How does a binder grip a helical surface where small hydrophobic patches lie among charged and polar side chains? It has to cover the nonpolar atoms while finding partners for any polar groups it takes out of water. That is the problem posed by this site on a GYD domain-containing protein from Pseudomonadota.

The target: MLVTINISKGWKTWSEMAKGLEPQMNEQGAKMIWAGTNPDETAVYALIEAKDPSFVKSFGERADIIEIREAAGADVASTTVLTQIDEYYMG

The starting binder, a nanobody: QWQLVESGGGLVQAGGSLRLSCTASGFTIENQVFGWYRQTAGNEREWVAFIFSSDSASYADSVKGRFTISRDNAKNTVYLQMNSLKPEDTAVYYCAALRPGYEGLSWGQGTPVTVSS

The predicted pose of the binder on its target:
């Protein structure tokens, strides 16, 4: 799944928060393949592999996860699955 | 068996400083999301600060510039340095952790802080 999220506290804060969530994501059968930000650091674009297509929404809506994401500057309501991705190329 | 044990709370005059400690046992704090919350009587717990995997931190607006969260992985301990304390900082302070294998934040028992005018 290709996901976008608006952020307000920059890439470093968001990405270090996301790294702190990796064990929780991996335990539920999901993995962040890559993530990046625009030059102004106002959004994140991420490729997430998940066994359950509803994972991004169900995990992101846990009360504990919402608080952690918002603390790192994520606009949780802006979280959007842009498309399913079945094939991709890593350069 | 895991524990989070807070210490360092007490009575302090406005403008003073305190350092709170939260020592974890039964799990390691390295790369974990840790935070501090506080609670006044009759209110829900209020978020104060989080520390993230590489020691990036985020703070509630009401404490930004006055409080600093930090981590010592060797002591398995998270700190909250509270400077320029105000009477409105009076609360019970709780540390919180997002532990691998557990859903929801794990909480300590709390340490009371009183800031007198």

Every structure and binding effect here is computed, and none is measured in a laboratory. Residues are numbered sequentially along each chain, without an antibody scheme. Each variant is compared with the reference, meaning the best design so far.

## Threonine at 33

Q: Val33, in the binder's CDR1 loop, rests against target Gly20 and Ile68. Does threonine in place of Val33 leave binding intact?

A: Yes, predicted binding is essentially untouched. Threonine keeps the contact with target Ile68 but loses Gly20. Its shape resembles valine's, which may be why the added hydroxyl is tolerated. The starting design remains the reference.

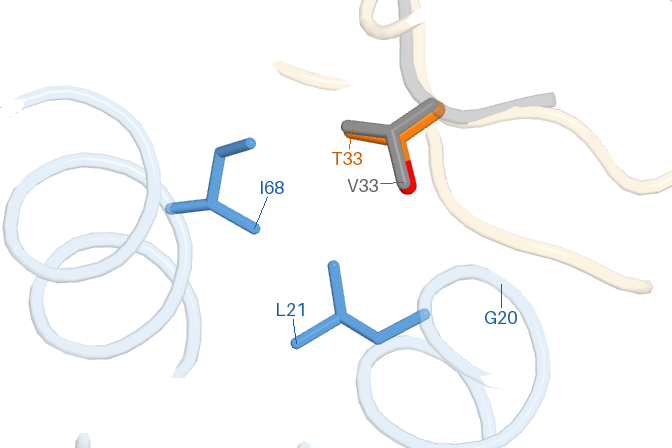
Threonine (orange) in place of binder Val33 (gray), with target Gly20, Leu21 and Ile68 in blue. In every panel, a dashed line is a polar contact in that particular model; the text counts only contacts that most of the models share.

## Tryptophan at 52, threonine at 54

Q: In the binder's CDR2, Phe52 touches target Thr13, Glu16, Met17, Ala71 and Ala72, while Ser54 touches target Glu16. Would a variant with tryptophan in place of Phe52 and threonine in place of Ser54 outcompete the reference?

A: No, it is predicted to lose. Tryptophan trades target Thr13 for Ile68, and threonine only grazes target Glu16. Binder Ser53 and Ser56 lose backbone hydrogen bonds to that glutamate, and binder Ser58 loses its bond to target Lys9. The loop seems unsettled, but neither substitution can be singled out.

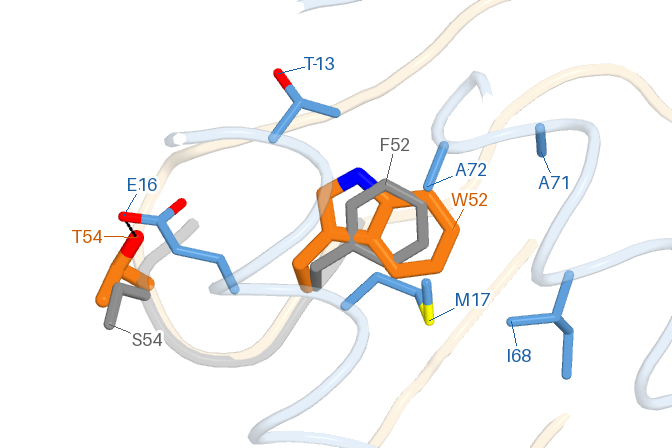
Tryptophan and threonine in place of binder Phe52 and Ser54, near target Thr13, Glu16 and Ile68.

## Glycine at 54

Q: Binder Ser54 lies against target Glu16. Relative to the reference, would glycine in place of Ser54 be expected to raise or lower binding?

A: Raise it, most likely, and this variant becomes the reference. Glycine hardly meets target Glu16, while binder Ser53 now leans on that glutamate and gives up a side-chain hydrogen bond to its backbone. These small shifts do not explain the gain.

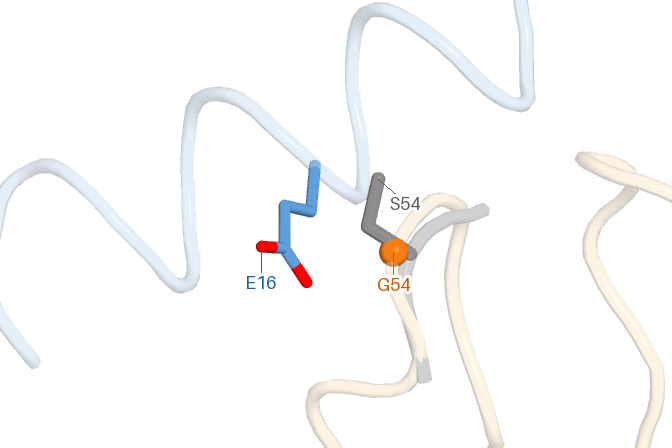
Glycine in place of binder Ser54, beside target Glu16.

## Aspartate at 58

Q: Ser58, in the binder's CDR2, touches target Ala71 and hydrogen-bonds to its backbone. Does aspartate in place of Ser58 raise, lower or preserve binding?

A: It lowers predicted binding. Aspartate still touches target Ala71 and forms a salt bridge with target Lys9, but the backbone bond is gone. A carboxylate cannot donate a hydrogen bond as a hydroxyl can, and the new charge pair apparently fails to compensate.

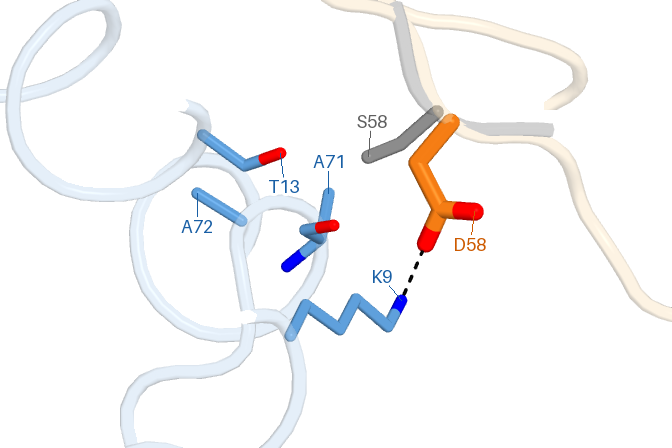
Aspartate in place of binder Ser58, near target Lys9 and Ala71.

## Isoleucine at 52, asparagine at 58

Q: Binder Phe52 spans the target patch from Thr13 to Ala72, and binder Ser58 bonds to target Ala71. Compared with the reference, is binding improved with isoleucine in place of Phe52 and asparagine in place of Ser58?

A: No, predicted binding declines sharply. The binder can no longer be placed on the target with confidence, so there are no new contacts to interpret. This pair alone cannot tell us which substitution is responsible.

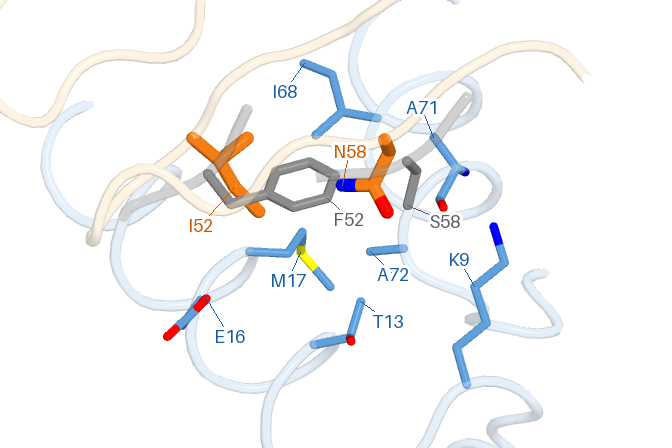
Isoleucine and asparagine in place of binder Phe52 and Ser58, with target Lys9, Met17 and Ala71.

## Methionine at 52

Q: The ring of binder Phe52 meets target Thr13, Glu16, Met17, Ala71 and Ala72. Does methionine in place of Phe52 leave binding intact?

A: No, it impairs modelled binding. Methionine keeps those partners except Thr13, and binder Ser53 and Ser56 no longer nestle against target Glu16, though Ser53 gains a hydrogen bond there. A flexible chain probably fills this space less well than a flat ring.

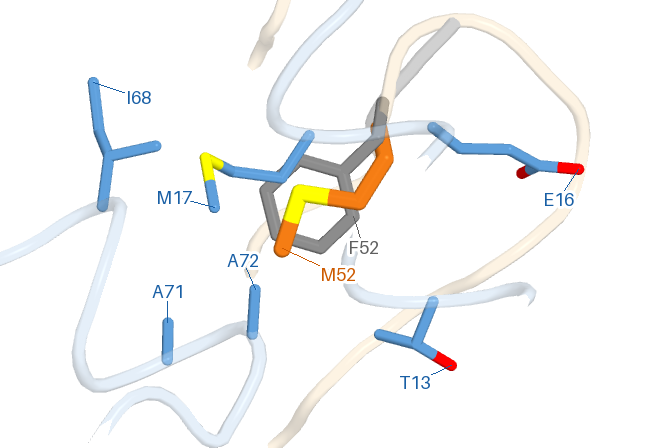
Methionine in place of binder Phe52, among target Thr13, Glu16, Met17 and Ala71.

## Lysine at 53

Q: Binder Ser53, in CDR2, touches target Glu16 and Lys19 and shares a backbone-to-backbone hydrogen bond with the glutamate. Would a variant with lysine in place of Ser53 outcompete the reference?

A: No, we would expect it to lose. The new lysine retains only target Lys19, and binder Phe52 loses target Ala71. A long, positive side chain beside another lysine plausibly disturbs the seating of the loop.

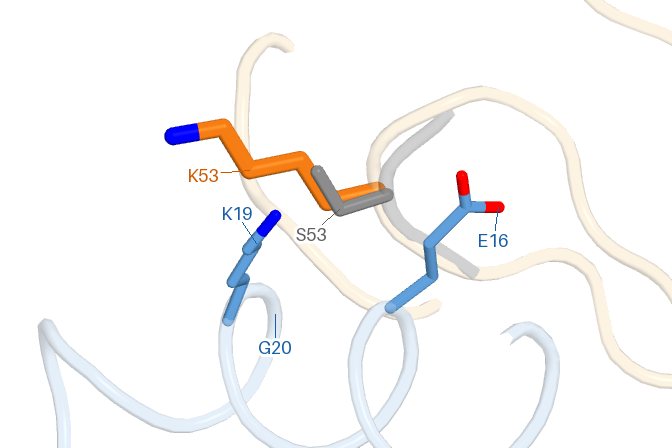
Lysine in place of binder Ser53, near target Glu16, Lys19 and Gly20.

## Methionine at 58

Q: The hydroxyl of binder Ser58 bonds to the backbone of target Ala71. Would methionine in place of Ser58 be expected to raise or lower binding?

A: Lower it, and the predicted drop is large. Methionine touches target Lys9, Thr13 and Ala71 but cannot supply that bond. Binder Phe52 loses target Thr13 and Ala71, and binder Ser56 loses its backbone bond to target Glu16, suggesting that the extra bulk displaces its neighbours. A new salt bridge from binder Glu103 to target Arg62 does not rescue the variant.

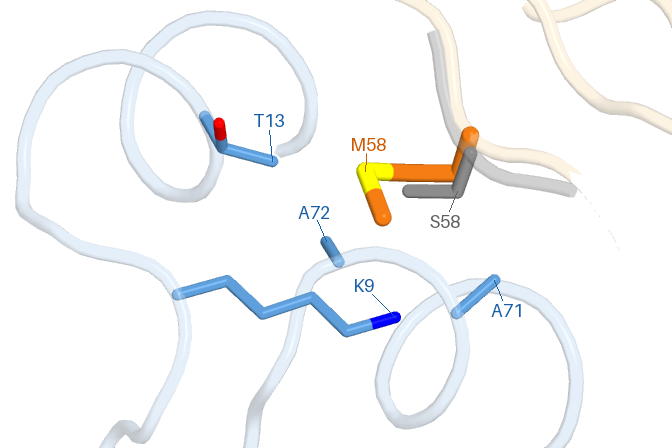
Methionine in place of binder Ser58, near target Lys9, Thr13 and Ala71.

## Lysine at 32

Q: Gln32, in the binder's CDR1, only brushes target Gly20. Does lysine in place of Gln32 raise, lower or preserve binding?

A: It greatly lowers computed binding. Lysine finds no consistent partner, and the binder shifts on the target. Losing so faint a contact hardly explains this; perhaps glutamine supports the loop's shape, or the added charge is unwelcome.

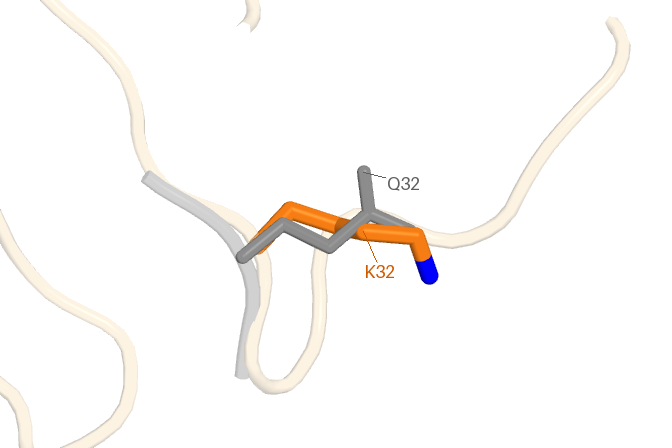
Lysine in place of binder Gln32, with the previous binder overlaid on the new pose.

## Tryptophan at 52

Q: Binder Phe52 sits among target Thr13, Glu16, Met17, Ala71 and Ala72. Against the reference, does tryptophan in place of Phe52, on its own, improve binding?

A: No, predicted binding is on a par, and phenylalanine stays. Tryptophan keeps all those partners and adds target Ile68, but binder Ser53, Ser56 and Ser58 each lose some packing. The larger ring's gains may be offset by its neighbours' losses.

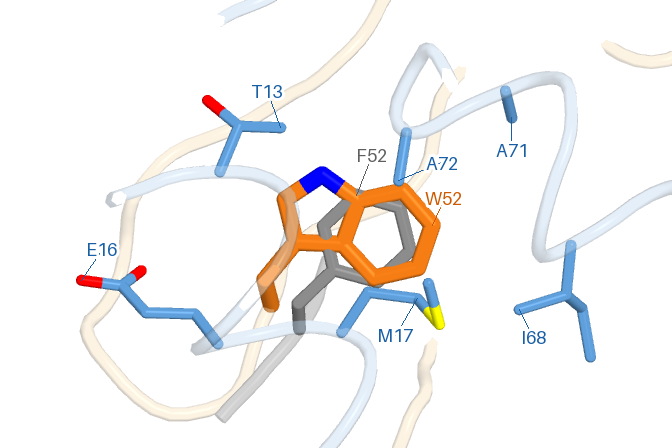
Tryptophan in place of binder Phe52, among target Thr13, Met17, Ile68 and Ala71.

## Isoleucine at 52

Q: Binder Phe52 bridges the target helices carrying Met17 and Ala71. Does isoleucine in place of Phe52, with nothing else changed, leave binding intact?

A: No, it severely impairs predicted binding, and no reliable bound arrangement emerges. Isoleucine is therefore enough to reproduce the earlier failure, leaving the effect of asparagine at binder position 58 unknown. A shorter, branched side chain presumably cannot span the patch as a ring does.

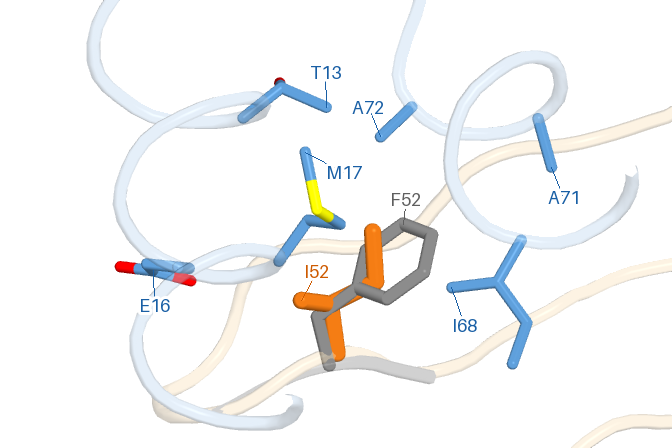
Isoleucine in place of binder Phe52, with target Thr13, Met17 and Ala71.

## Isoleucine at 33

Q: Binder Val33 contacts target Gly20 and Ile68. Would a variant with isoleucine in place of Val33 outcompete the reference?

A: Yes, it is predicted to, and it becomes the reference, carrying Gly54 along. Isoleucine keeps both partners and reaches target Met17 and Leu21, while binder Leu98 picks up target Ile65. The extra carbon probably fills hydrophobic space that valine and threonine leave open.

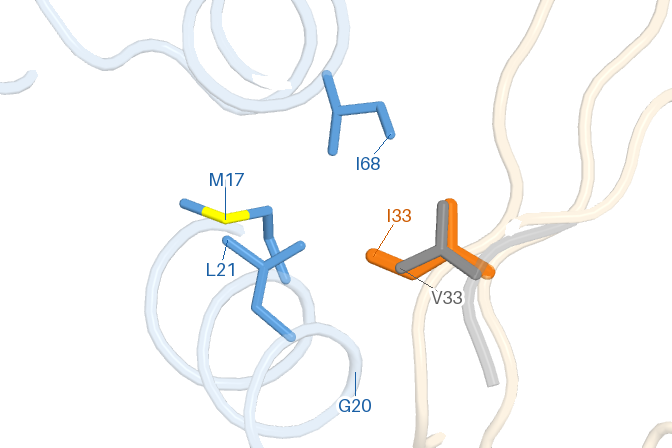
Isoleucine in place of binder Val33, among target Met17, Gly20, Leu21 and Ile68.

## Proline at 103

Q: Glu103, in the binder's CDR3, lies against target Arg62. Would proline in place of Glu103 be expected to raise or lower binding?

A: Neither; expected binding is about unchanged, and glutamate stays. Proline merely skims target Gln24 and Arg62. Since removing the charge costs so little, this side chain probably carries little of the interface.

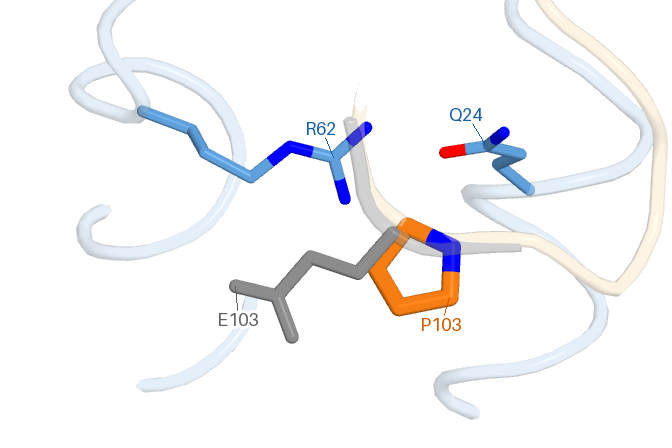
Proline in place of binder Glu103, near target Gln24 and Arg62.

## Threonine at 54

Q: Binder Gly54 makes only glancing contact with target Glu16. Does threonine in place of Gly54 raise, lower or preserve binding?

A: It preserves modelled binding, so glycine stays. Threonine hydrogen-bonds to target Glu16 through both backbone and side chain. Target Lys12 gains a salt bridge with binder Asp55 and a hydrogen bond with binder Ser56. However, Asp55 also approaches target Glu16, and that repulsion may cancel the gains.

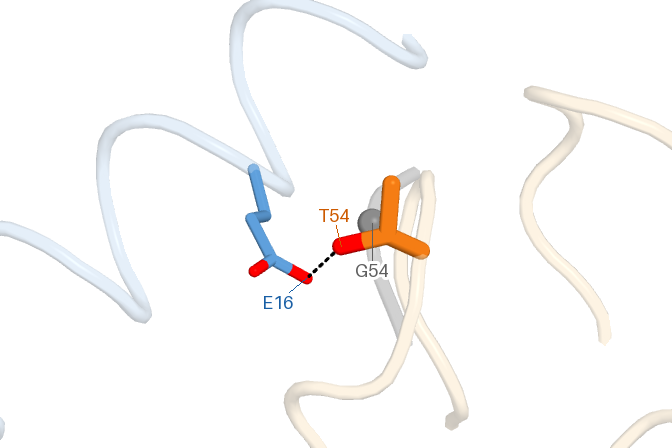
Threonine in place of binder Gly54, beside target Glu16.

## Valine at 29, threonine at 53

Q: Binder Ile29, in CDR1, has no lasting target contact, while binder Ser53 touches target Glu16 and Lys19. Is binding improved over the reference with valine in place of Ile29 and threonine in place of Ser53?

A: Yes, predicted binding improves, and both substitutions enter the reference. Valine likewise has no regular partner. Threonine still touches target Lys19 and bonds to the backbone of target Glu16 through its hydroxyl, replacing serine's backbone-to-backbone bond. Binder Ile33 loses target Leu21. The contacts offer no clear explanation, and neither substitution can take the credit alone.

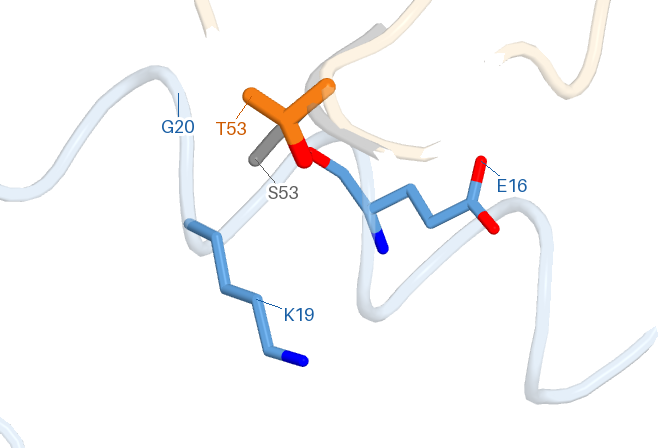
Threonine in place of binder Ser53, near target Glu16, Lys19 and Gly20.

## Tyrosine at 52

Q: Binder Phe52 still touches target Thr13, Glu16, Met17, Ala71 and Ala72. Does tyrosine in place of Phe52 leave binding intact?

A: Yes, computed binding is essentially the same, and phenylalanine stays. Tyrosine adds a hydrogen bond to the backbone of target Ala72 but loses Ala71, and binder Ser58 loses its bond to target Lys9. The shared aromatic ring seems to matter more than the hydroxyl.

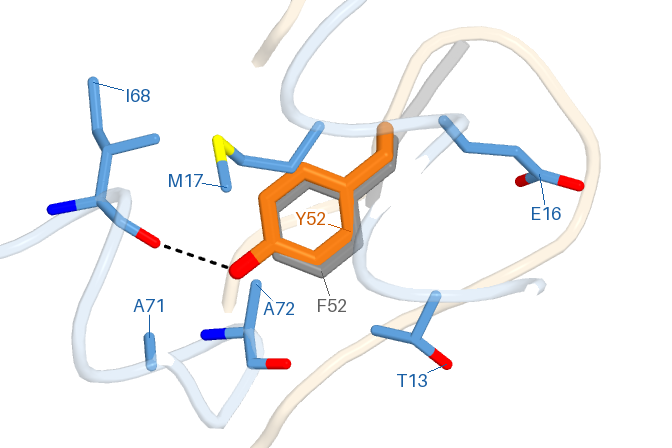
Tyrosine in place of binder Phe52, among target Thr13, Met17, Ala71 and Ala72.

## What this target wants

The best design overall: QWQLVESGGGLVQAGGSLRLSCTASGFTVENQIFGWYRQTAGNEREWVAFIFTGDSASYADSVKGRFTISRDNAKNTVYLQMNSLKPEDTAVYYCAALRPGYEGLSWGQGTPVTVSS

It carries valine in place of Ile29, isoleucine in place of Val33, threonine in place of Ser53 and glycine in place of Ser54. It is predicted to bind far better than the start, with a confidently modelled interface.

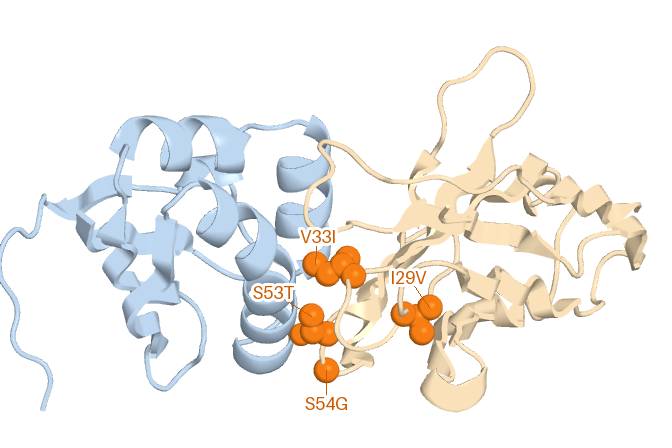
The final complex, with the target pale blue, the binder pale orange and the side chains that differ from the start as orange spheres.

The predictions favor a hydrophobic centre over target Met17, Ile68 and Ala71. Binder position 52 wants an aromatic ring: phenylalanine, tyrosine and tryptophan fare alike as single choices, methionine worse and isoleucine far worse. At binder position 33, isoleucine is preferred to valine, probably for its reach. Binder Trp47, Phe50 and Leu98 complete this centre, although no variant tests them.

Around it, the predictions favor small CDR2 residues that can hydrogen-bond to target Glu16 and the backbone of target Ala71. That means serine at 58, glycine or threonine at 54, and serine or threonine at 53, the latter tested only alongside Val29. Binder Tyr37 bonds to target Glu67, and the CDR3 backbone to target Gln24, Glu27 and Asp64, while the glutamate side chain at binder position 103 appears dispensable.

The predictions argue against lysine at binder positions 32 and 53, aspartate or methionine at 58, and pairing Trp52 with Thr54. An added salt bridge or hydrogen bond does not reliably improve predicted binding here, so weigh each new contact against what its neighbours lose.